The target is an alpha/beta hydrolase from Clostridium scindens, or possibly one domain of it. Its site combines a helical face, the edge of a beta strand and a further helical stretch beside that strand. The binder is an 83-residue minibinder. All structures and outcomes here are computed, so each statement about binding is a prediction from a modeled interface and not a measurement.

Target sequence: MRYMEIPVRTECSQPYARLETYILDTPADKIRIARRPMVIICPGGGYEKLSYREGEPLAVHFMNQGYHACVLRYSVVPSRYPAALLELGMAMKLIHEHAQDWHVDTDKIILHGASAGGHLVASLGVFWHQKWLGKMLKV

Starting binder: GKFFAYARMIKVSEDNQLEAVDAFIEFFRSEEFQKLAEEKDKMSPEELEEKLDELFDKIEEELKKKSNPDDEETYVFVEFVLR

In silico complex, binder last:
């Protein structure tokens, strides 16, 4: 397993905004192109804090079932919309950029959110085709 | 290619969030889900959504049976794309 903390900061972001990745090893021997599904976990906490109980424990649980995982430590107060949404978009972009190196099956990316983190995940679904989000992800 | 995006919110006990994760993973590995994913272009988006909703309703119901009535509840949101 490879653990990494990757900044996902914009001008609106808090200094702690990051993607915490839990990348499973891919054995060299059996399936030379083996790829795993990946989950993006957005913890709850009312946009005021980030619940640790809804971060790493869920990530480890998914990993035990063969998923790559990541936890988005998204900006909460005093940052406001759209900071967290942009950070989630950057996380999606990072996953696609690293998909080959991390052996991620990009057809099997799951977003999982609890409470406020669920609201964030839902917001991406609504705004996925928005021009400004697409520009940020493709520029 | 065509793709289908699905998003579902379910209510779960705060103490059963790991059980919810297990249920989601079991569903994604199930023959039922694999068959829906393979046949997605053979049905309308509305039909596919309805079938997924029925399966997630069952997951939510099963998770509720495992919880205590007095447990604090939270919402869990799951989103994925079928390509």
């Amino acid at each position: 397993m490879r653990y990494m903390e990757i900044p996902v900061r914009t001008e609106c972001s808090q200094p702690y905004a990051r993607l915490e990745t839990y990348i499973l090893d891919t054995p060299a021997d059996k399936i030379r192109i083996a790829r795993r599904p990946m989950v993006i976990i957005c913890p709850g906490g009312g946009y005021e804090k980030l619940s640790y109980r809804e971060g790493e424990p869920l990530a480890v649980h998914f990993m035990n079932q063969g998923y790559h995982a990541c936890v988005l430590r998204y900006s909460v107060v005093p940052s406001r919309y759209p900071a967290a949404l942009l950070e989630l978009g950057m996380a999606m972009k990072l996953i696609h950029e690293h998909a080959q190196d991390w052996h991620v099956d990009t057809d099997k990316i799951i977003l999982h959110g609890a409470s406020a983190g669920g609201h964030l995940v839902a917001s991406l679904g609504v705004f996925w085709h928005q021009k400004w989000l697409g520009k940020m992800l493709k520029v | 290619g065509k793709f289908f995006a699905y998003a579902r919110m379910i209510k779960v006990s705060e103490d059963n969030q790991l059980e919810a994760v297990d249920a989601f993973i079991e569903f994604f590995r199930s023959e039922e889900f694999q068959k829906l994913a393979e046949e997605k272009d053979k049905m309308s988006p509305e039909e596919l959504e309805e079938k997924l909703d029925e399966l997630f309703d069952k997951i939510e119901e099963e998770l509720k049976k495992k919880s205590n009535p007095d447990d604090e509840e939270t919402y869990v949101f799951v989103e994925f794309v079928l390509r």

At the start, the binder's first helix lies against target L58, H61, F62, Q65 and Y67, while its second strand pairs with the target backbone at L111, G113 and S115. Substitutions always refer to the binder, and each design is compared with the running best.

Design 1 makes A23L, Y75P and V78I. A23 has no stable target contact, Y75 forms a backbone hydrogen bond with target S115, and V78 only grazes the target strand. Predicted affinity increases, and this becomes the running best. P75 keeps the hydrogen bond and rests against S115, I78 reaches target I110 and H112, and L23 stays off the target. Closer packing along the strand plausibly outweighs a lost salt bridge between binder D15 and target R53.

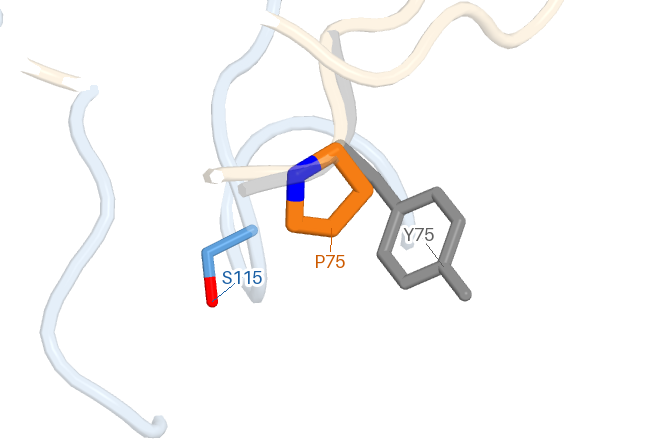
Y75P beside target S115, with the old side chain in gray, the new one in orange and target residues in blue. Here and below, any dashes link polar atoms that lie close in one sampled model; the text goes by what most predictions agree on, which may be fewer bonds.

Design 2 tries F24Y and E79D. F24 lies against target H112, while E79 pairs with the backbone of target L111 and touches V121. Computed binding goes down. Y24 adds a hydrogen bond to H112 and contact with target F62, and D79 keeps the glutamate's contacts. Binder V76 and I78 lose some strand packing, which may cost more than the hydroxyl brings.

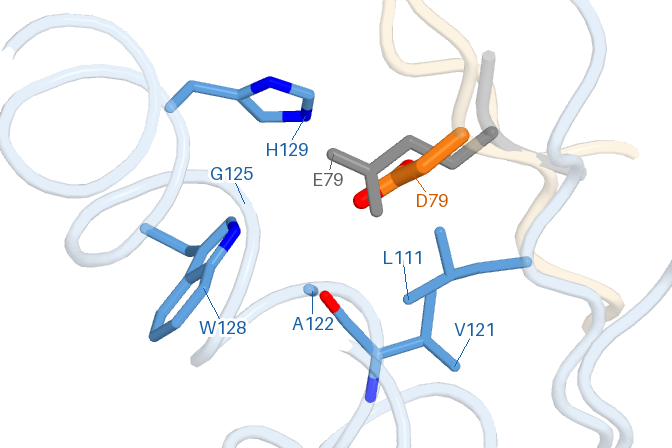
E79D among target L111, V121, A122, G125, W128 and H129.

In design 3, L18T and I25L alter the first helix, where L18 touches target L58 and H61 and I25 sits against F62, Q65 and Y67. Predicted affinity is much lower. L25 keeps the same neighbors, but T18 loses L58 and a backbone hydrogen bond to H61, and binder R29 loses its bond to the Q65 backbone. The small, beta-branched threonine may seat the helix poorly, though either substitution could contribute.

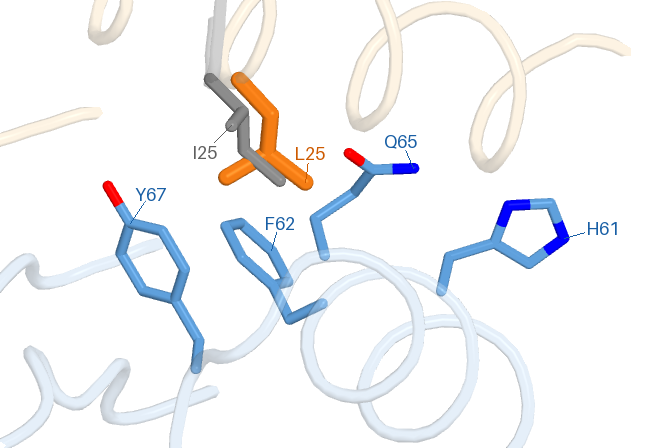
I25L with target H61, F62, Q65 and Y67.

Design 4 pairs R29E with F77Y. R29 hydrogen bonds to target Q65, and F77 pairs with the G113 backbone while its ring lies on target G118 and A122. The pair is computed to be strongly unfavorable, and the binder cannot be placed reliably. Glutamate cannot donate hydrogen bonds as arginine does, and a hydroxyl may crowd the ring's site, but both explanations are conjecture.

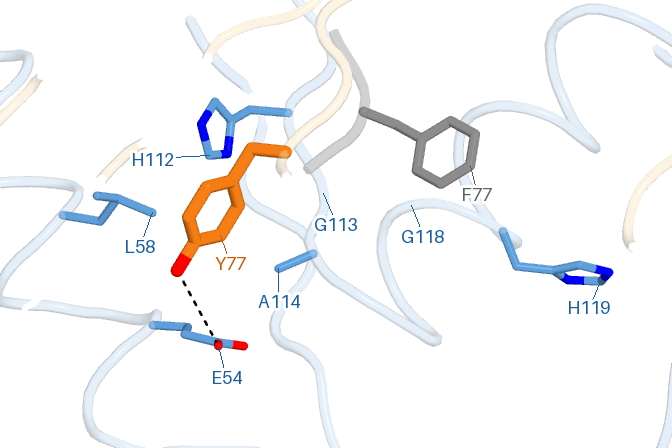
F77Y near target E54, L58, H112, G113, A114, G118 and H119.

Design 5 combines F3W, D22H, I25A and E79L. F3 touches target H129, D22 hydrogen bonds to H61, I25 meets F62, Q65 and Y67, and E79 lies by L111 and V121. Predicted affinity is essentially unchanged, so design 1 stays. W3 reaches target W128 and V139, H22 bonds to Q65 instead of H61, A25 keeps its neighbors, and L79 adds packing against L111 and G125. Gains and losses may cancel.

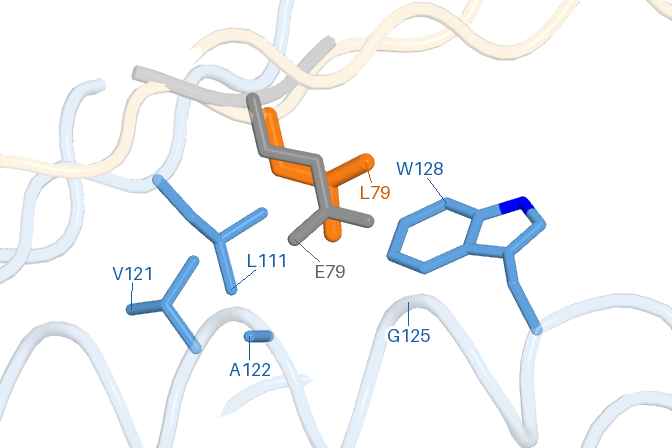
E79L with target L111, V121, A122, G125 and W128.

Design 6 carries Q17R, D22A, P75D and I78V. Q17 and D22 hydrogen bond to target E54 and H61 respectively, P75 rests on S115, and I78 touches I110 and H112. Computed binding goes down sharply. R17 forms a salt bridge with E54 but brings its positive charge close to target R53. A22 loses contact, and D75 and V78 give up the packing gained in design 1, so several losses probably add up.

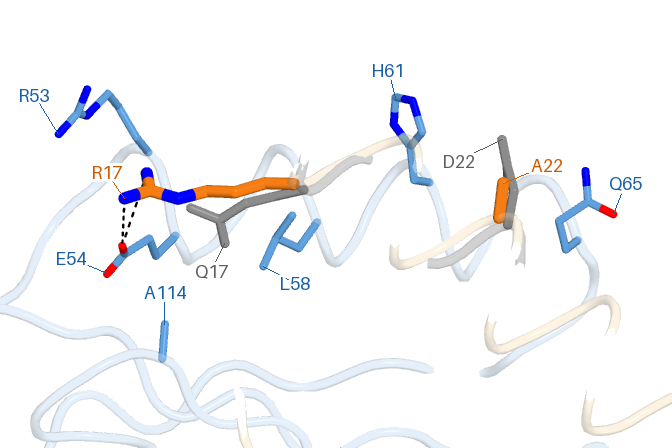
Q17R and D22A near target R53, E54, L58, H61, Q65 and A114.

Design 7 returns to E79L, now with F3P. F3 touches target H129, and E79 holds a carboxylate beside nonpolar target V121. Predicted affinity is higher, and both substitutions are carried forward. P3 makes no lasting contact, while L79 keeps the backbone pairing and nestles against target L111, V121, L124 and G125. Leucine likely suits this hydrophobic patch better than a charge does, although its effect is not separated from that of F3P.

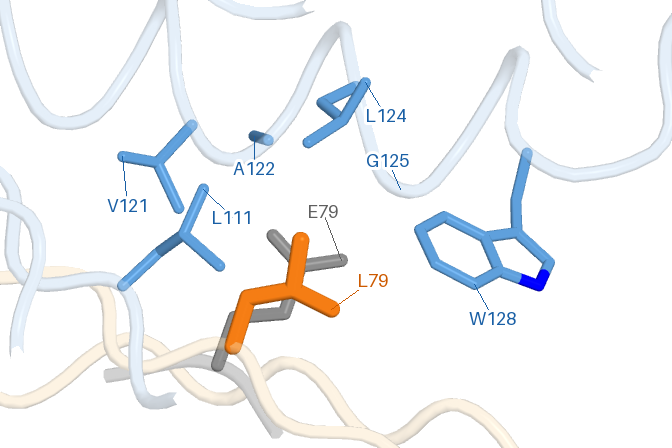
E79L among target L111, V121, A122, L124, G125 and W128.

Design 8 introduces A7L, D15N, Q17M and Q34E. A7 and Q34 make no consistent target contact, D15 brushes R53, and Q17 hydrogen bonds to E54. Computed binding goes up, making this the running best. L7 reaches target A122 from the binder's first strand, and M17 settles against target L58, which binder L18 releases. N15 and E34 stay clear of the target, so the new nonpolar contacts are the likeliest explanation.

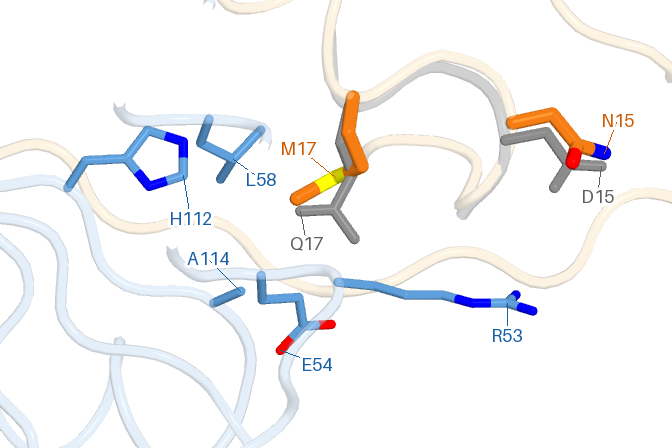
Q17M and D15N near target R53, E54, L58, H112 and A114.

Design 9 makes E14K, V21A, I25K and T74F. E14 is off the interface, V21 touches target H61 and F62, I25 meets F62, Q65 and Y67, and T74 lies on A114 and S115. Predicted affinity decreases greatly. K25 gains hydrogen bonds to Q65 and Y67 but leaves F62, A21 loses H61, and neither K14 nor F74 holds a contact. Binder M17 also comes off L58. The polar gains apparently cannot replace the lost packing.

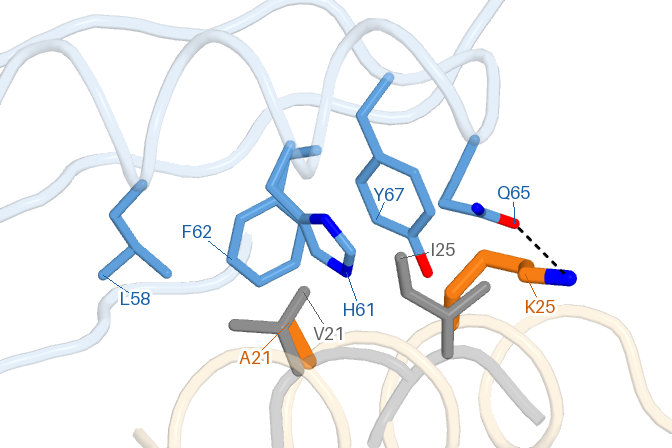
I25K and V21A with target L58, H61, F62, Q65 and Y67.

In design 10, the substitutions are L7Q, I25F, I78F and R83G. L7 touches target A122, I25 the patch around F62, and I78 H112, while R83 forms a salt bridge with D107. The set is computed to be highly unfavorable and yields no trustworthy binding arrangement. The rings may be too bulky for the isoleucine sites, but there are no contacts to confirm this.

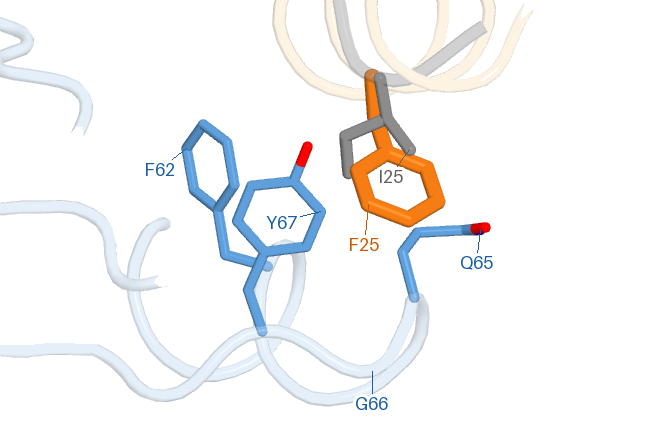
I25F beside target F62, Q65, G66 and Y67.

Design 11 tests V81L and R83N, where V81 touches target W128 and R83 pairs with D107. Computed binding holds about level, and design 8 stays. L81 still meets W128 and N83 hydrogen bonds to D107, suggesting that a neutral polar partner can replace the salt bridge.

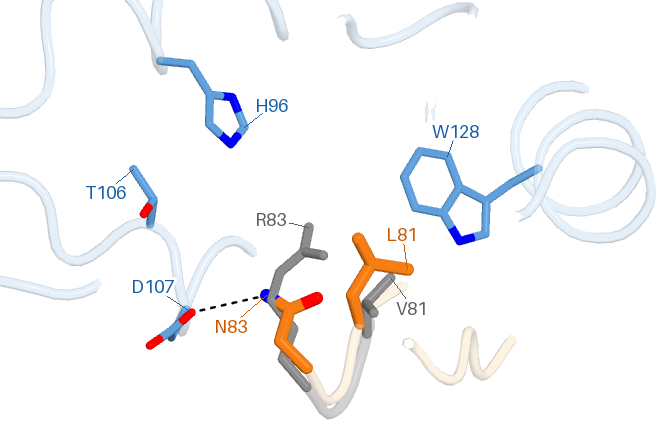
R83N and V81L near target H96, T106, D107 and W128.

Design 12 joins I25K to V76M. I25 lies against target F62, Q65 and Y67, and V76 against H112. Predicted affinity is far lower. M76 keeps H112, but K25 again trades F62 for a hydrogen bond to Q65, and binder M17, D22 and F24 lose packing. The parallel with design 9 suggests that lysine unsettles the helix, though it is never tested alone.

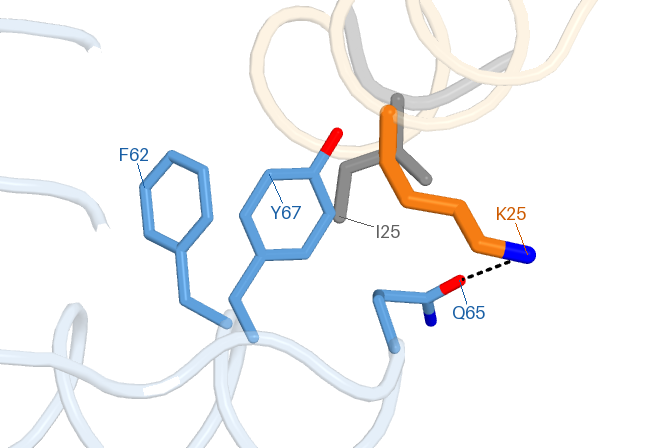
I25K with target F62, Q65 and Y67.

Design 13 brings L7W and V81F to positions that touch target A122 and W128 respectively. Predicted affinity hardly moves, and neither is kept. W7 adds target G125 and F81 adds M92 and V139, while binder P75 loses its packing against S115. This edge of the site seems to accept large rings without rewarding them.

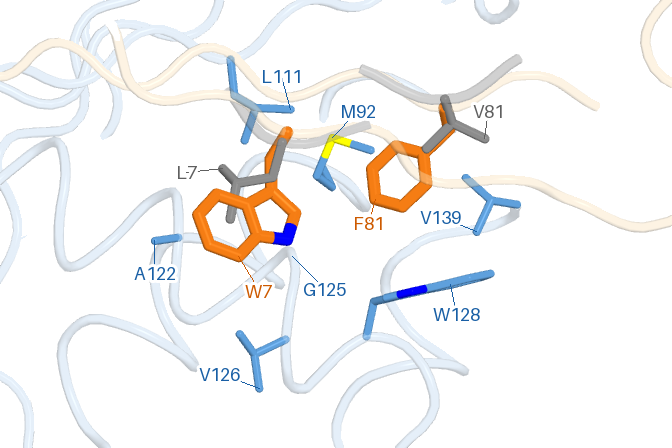
V81F and L7W among target M92, L111, A122, G125, V126, W128 and V139.

Design 14 makes L7I and V76A, with L7 starting against target A122 and V76 against H112. Computed binding goes down steeply. I7 keeps its contact, but A76 only skims the target strand, and binder T74 loses A114 and S115. Alanine is probably too small to support this end of the strand pairing.

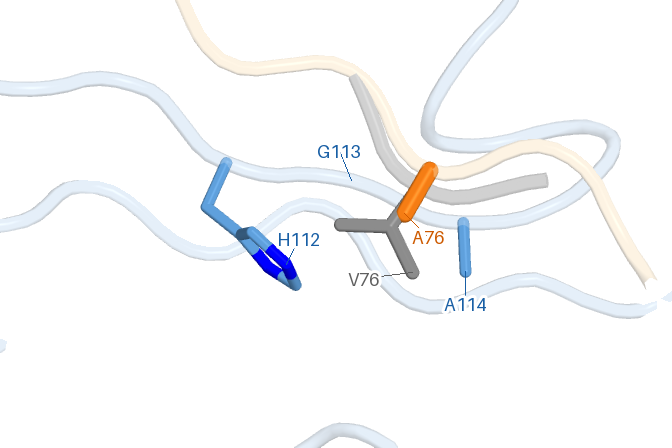
V76A beside target H112, G113 and A114.

Design 15 combines V21P, R29K, V76L and I78T. V21 touches target H61 and F62, R29 bonds to the Q65 backbone, and V76 and I78 flank H112. Predicted affinity decreases by a wide margin. K29 keeps the bond and L76 extends to G113 and A114, but T78 nearly loses contact and P21 exchanges H61 for L58. Proline may distort the helix, and threonine offers the strand less nonpolar surface.

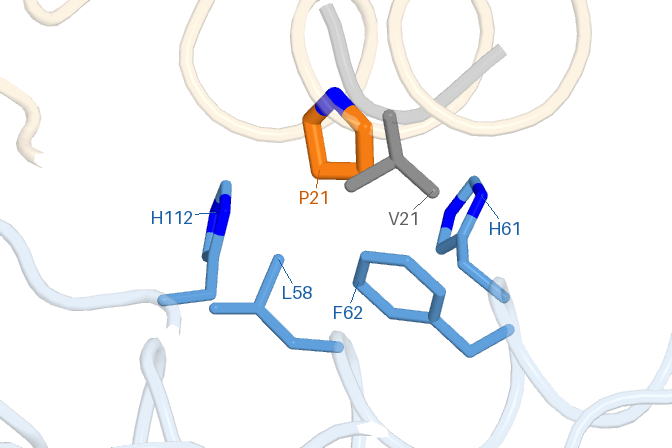
V21P near target L58, H61, F62 and H112.

Design 16 tries D22Q, I25T and P75K. D22 hydrogen bonds to target H61 and Q65, I25 meets F62, Q65 and Y67, and P75 rests on S115. The set is computed to be roughly neutral and is not kept. Q22 retains only Q65, and K75 only its backbone bond. T25 preserves all of isoleucine's neighbors, which may explain why it is tolerated.

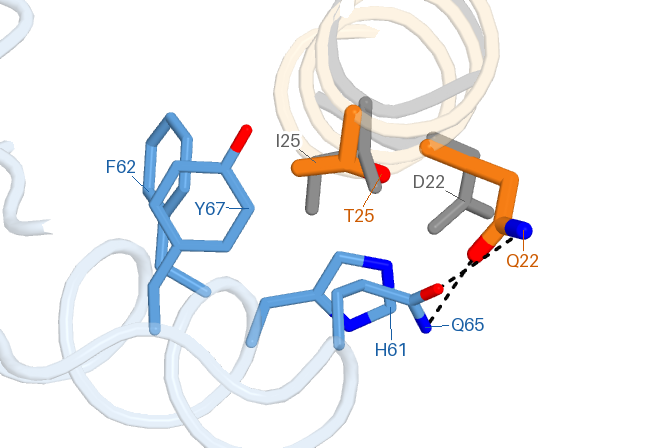
I25T and D22Q with target H61, F62, Q65 and Y67.

Design 17 carries E14M, V21A, R29I and P75Q. E14 has no regular partner, V21 touches target H61 and F62, R29 bonds to the Q65 backbone, and P75 lies on S115. Predicted affinity is lower. M14 just brushes target E54, A21 loses H61, I29 loses contact and Q75 keeps only the backbone bond. Since K75 gives up the same packing in the neutral design 16, the helix substitutions are the likelier cause.

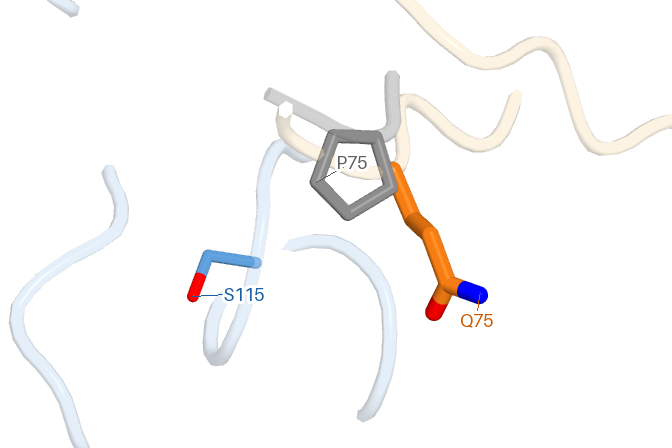
P75Q beside target S115.

The best overall is design 8, with a confidently modeled interface and a predicted affinity far higher than the start's. It carries F3P, A7L, D15N, Q17M, A23L, Q34E, Y75P, V78I and E79L.

Final binder: GKPFAYLRMIKVSENNMLEAVDLFIEFFRSEEFEKLAEEKDKMSPEELEEKLDELFDKIEEELKKKSNPDDEETPVFILFVLR

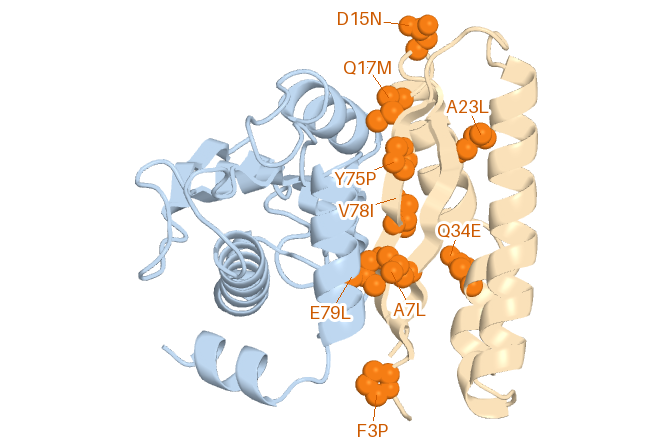
The final complex, with the target in pale blue, the binder in pale orange and side chains that differ from the start as orange spheres.

The predictions favor a binder strand that pairs with target L111, G113 and S115 through the backbone of positions 79, 77 and 75, backed by nonpolar side chains. These are valine at 76 and isoleucine at 78 against target H112, phenylalanine at 77 over G118, V121 and A122, and leucine at 79 in the patch around L111 and L124. On the binder's helix they favor methionine at 17 against target L58, leucine at 18 and valine at 21 against H61, a compact residue at 25 that keeps F62, and hydrogen bonding to Q65 from 22 and 29. Binder positions 7, 81 and 83 appear more permissive.

Because substitutions always come in groups, the cautions are inferences. The predictions argue against shrinking binder positions 18, 21, 76 or 78, putting lysine or a ring at 25, adding a hydroxyl at 24 or 77, and placing positive charge near target R53. Above all, they disfavor trading central packing for an extra polar contact.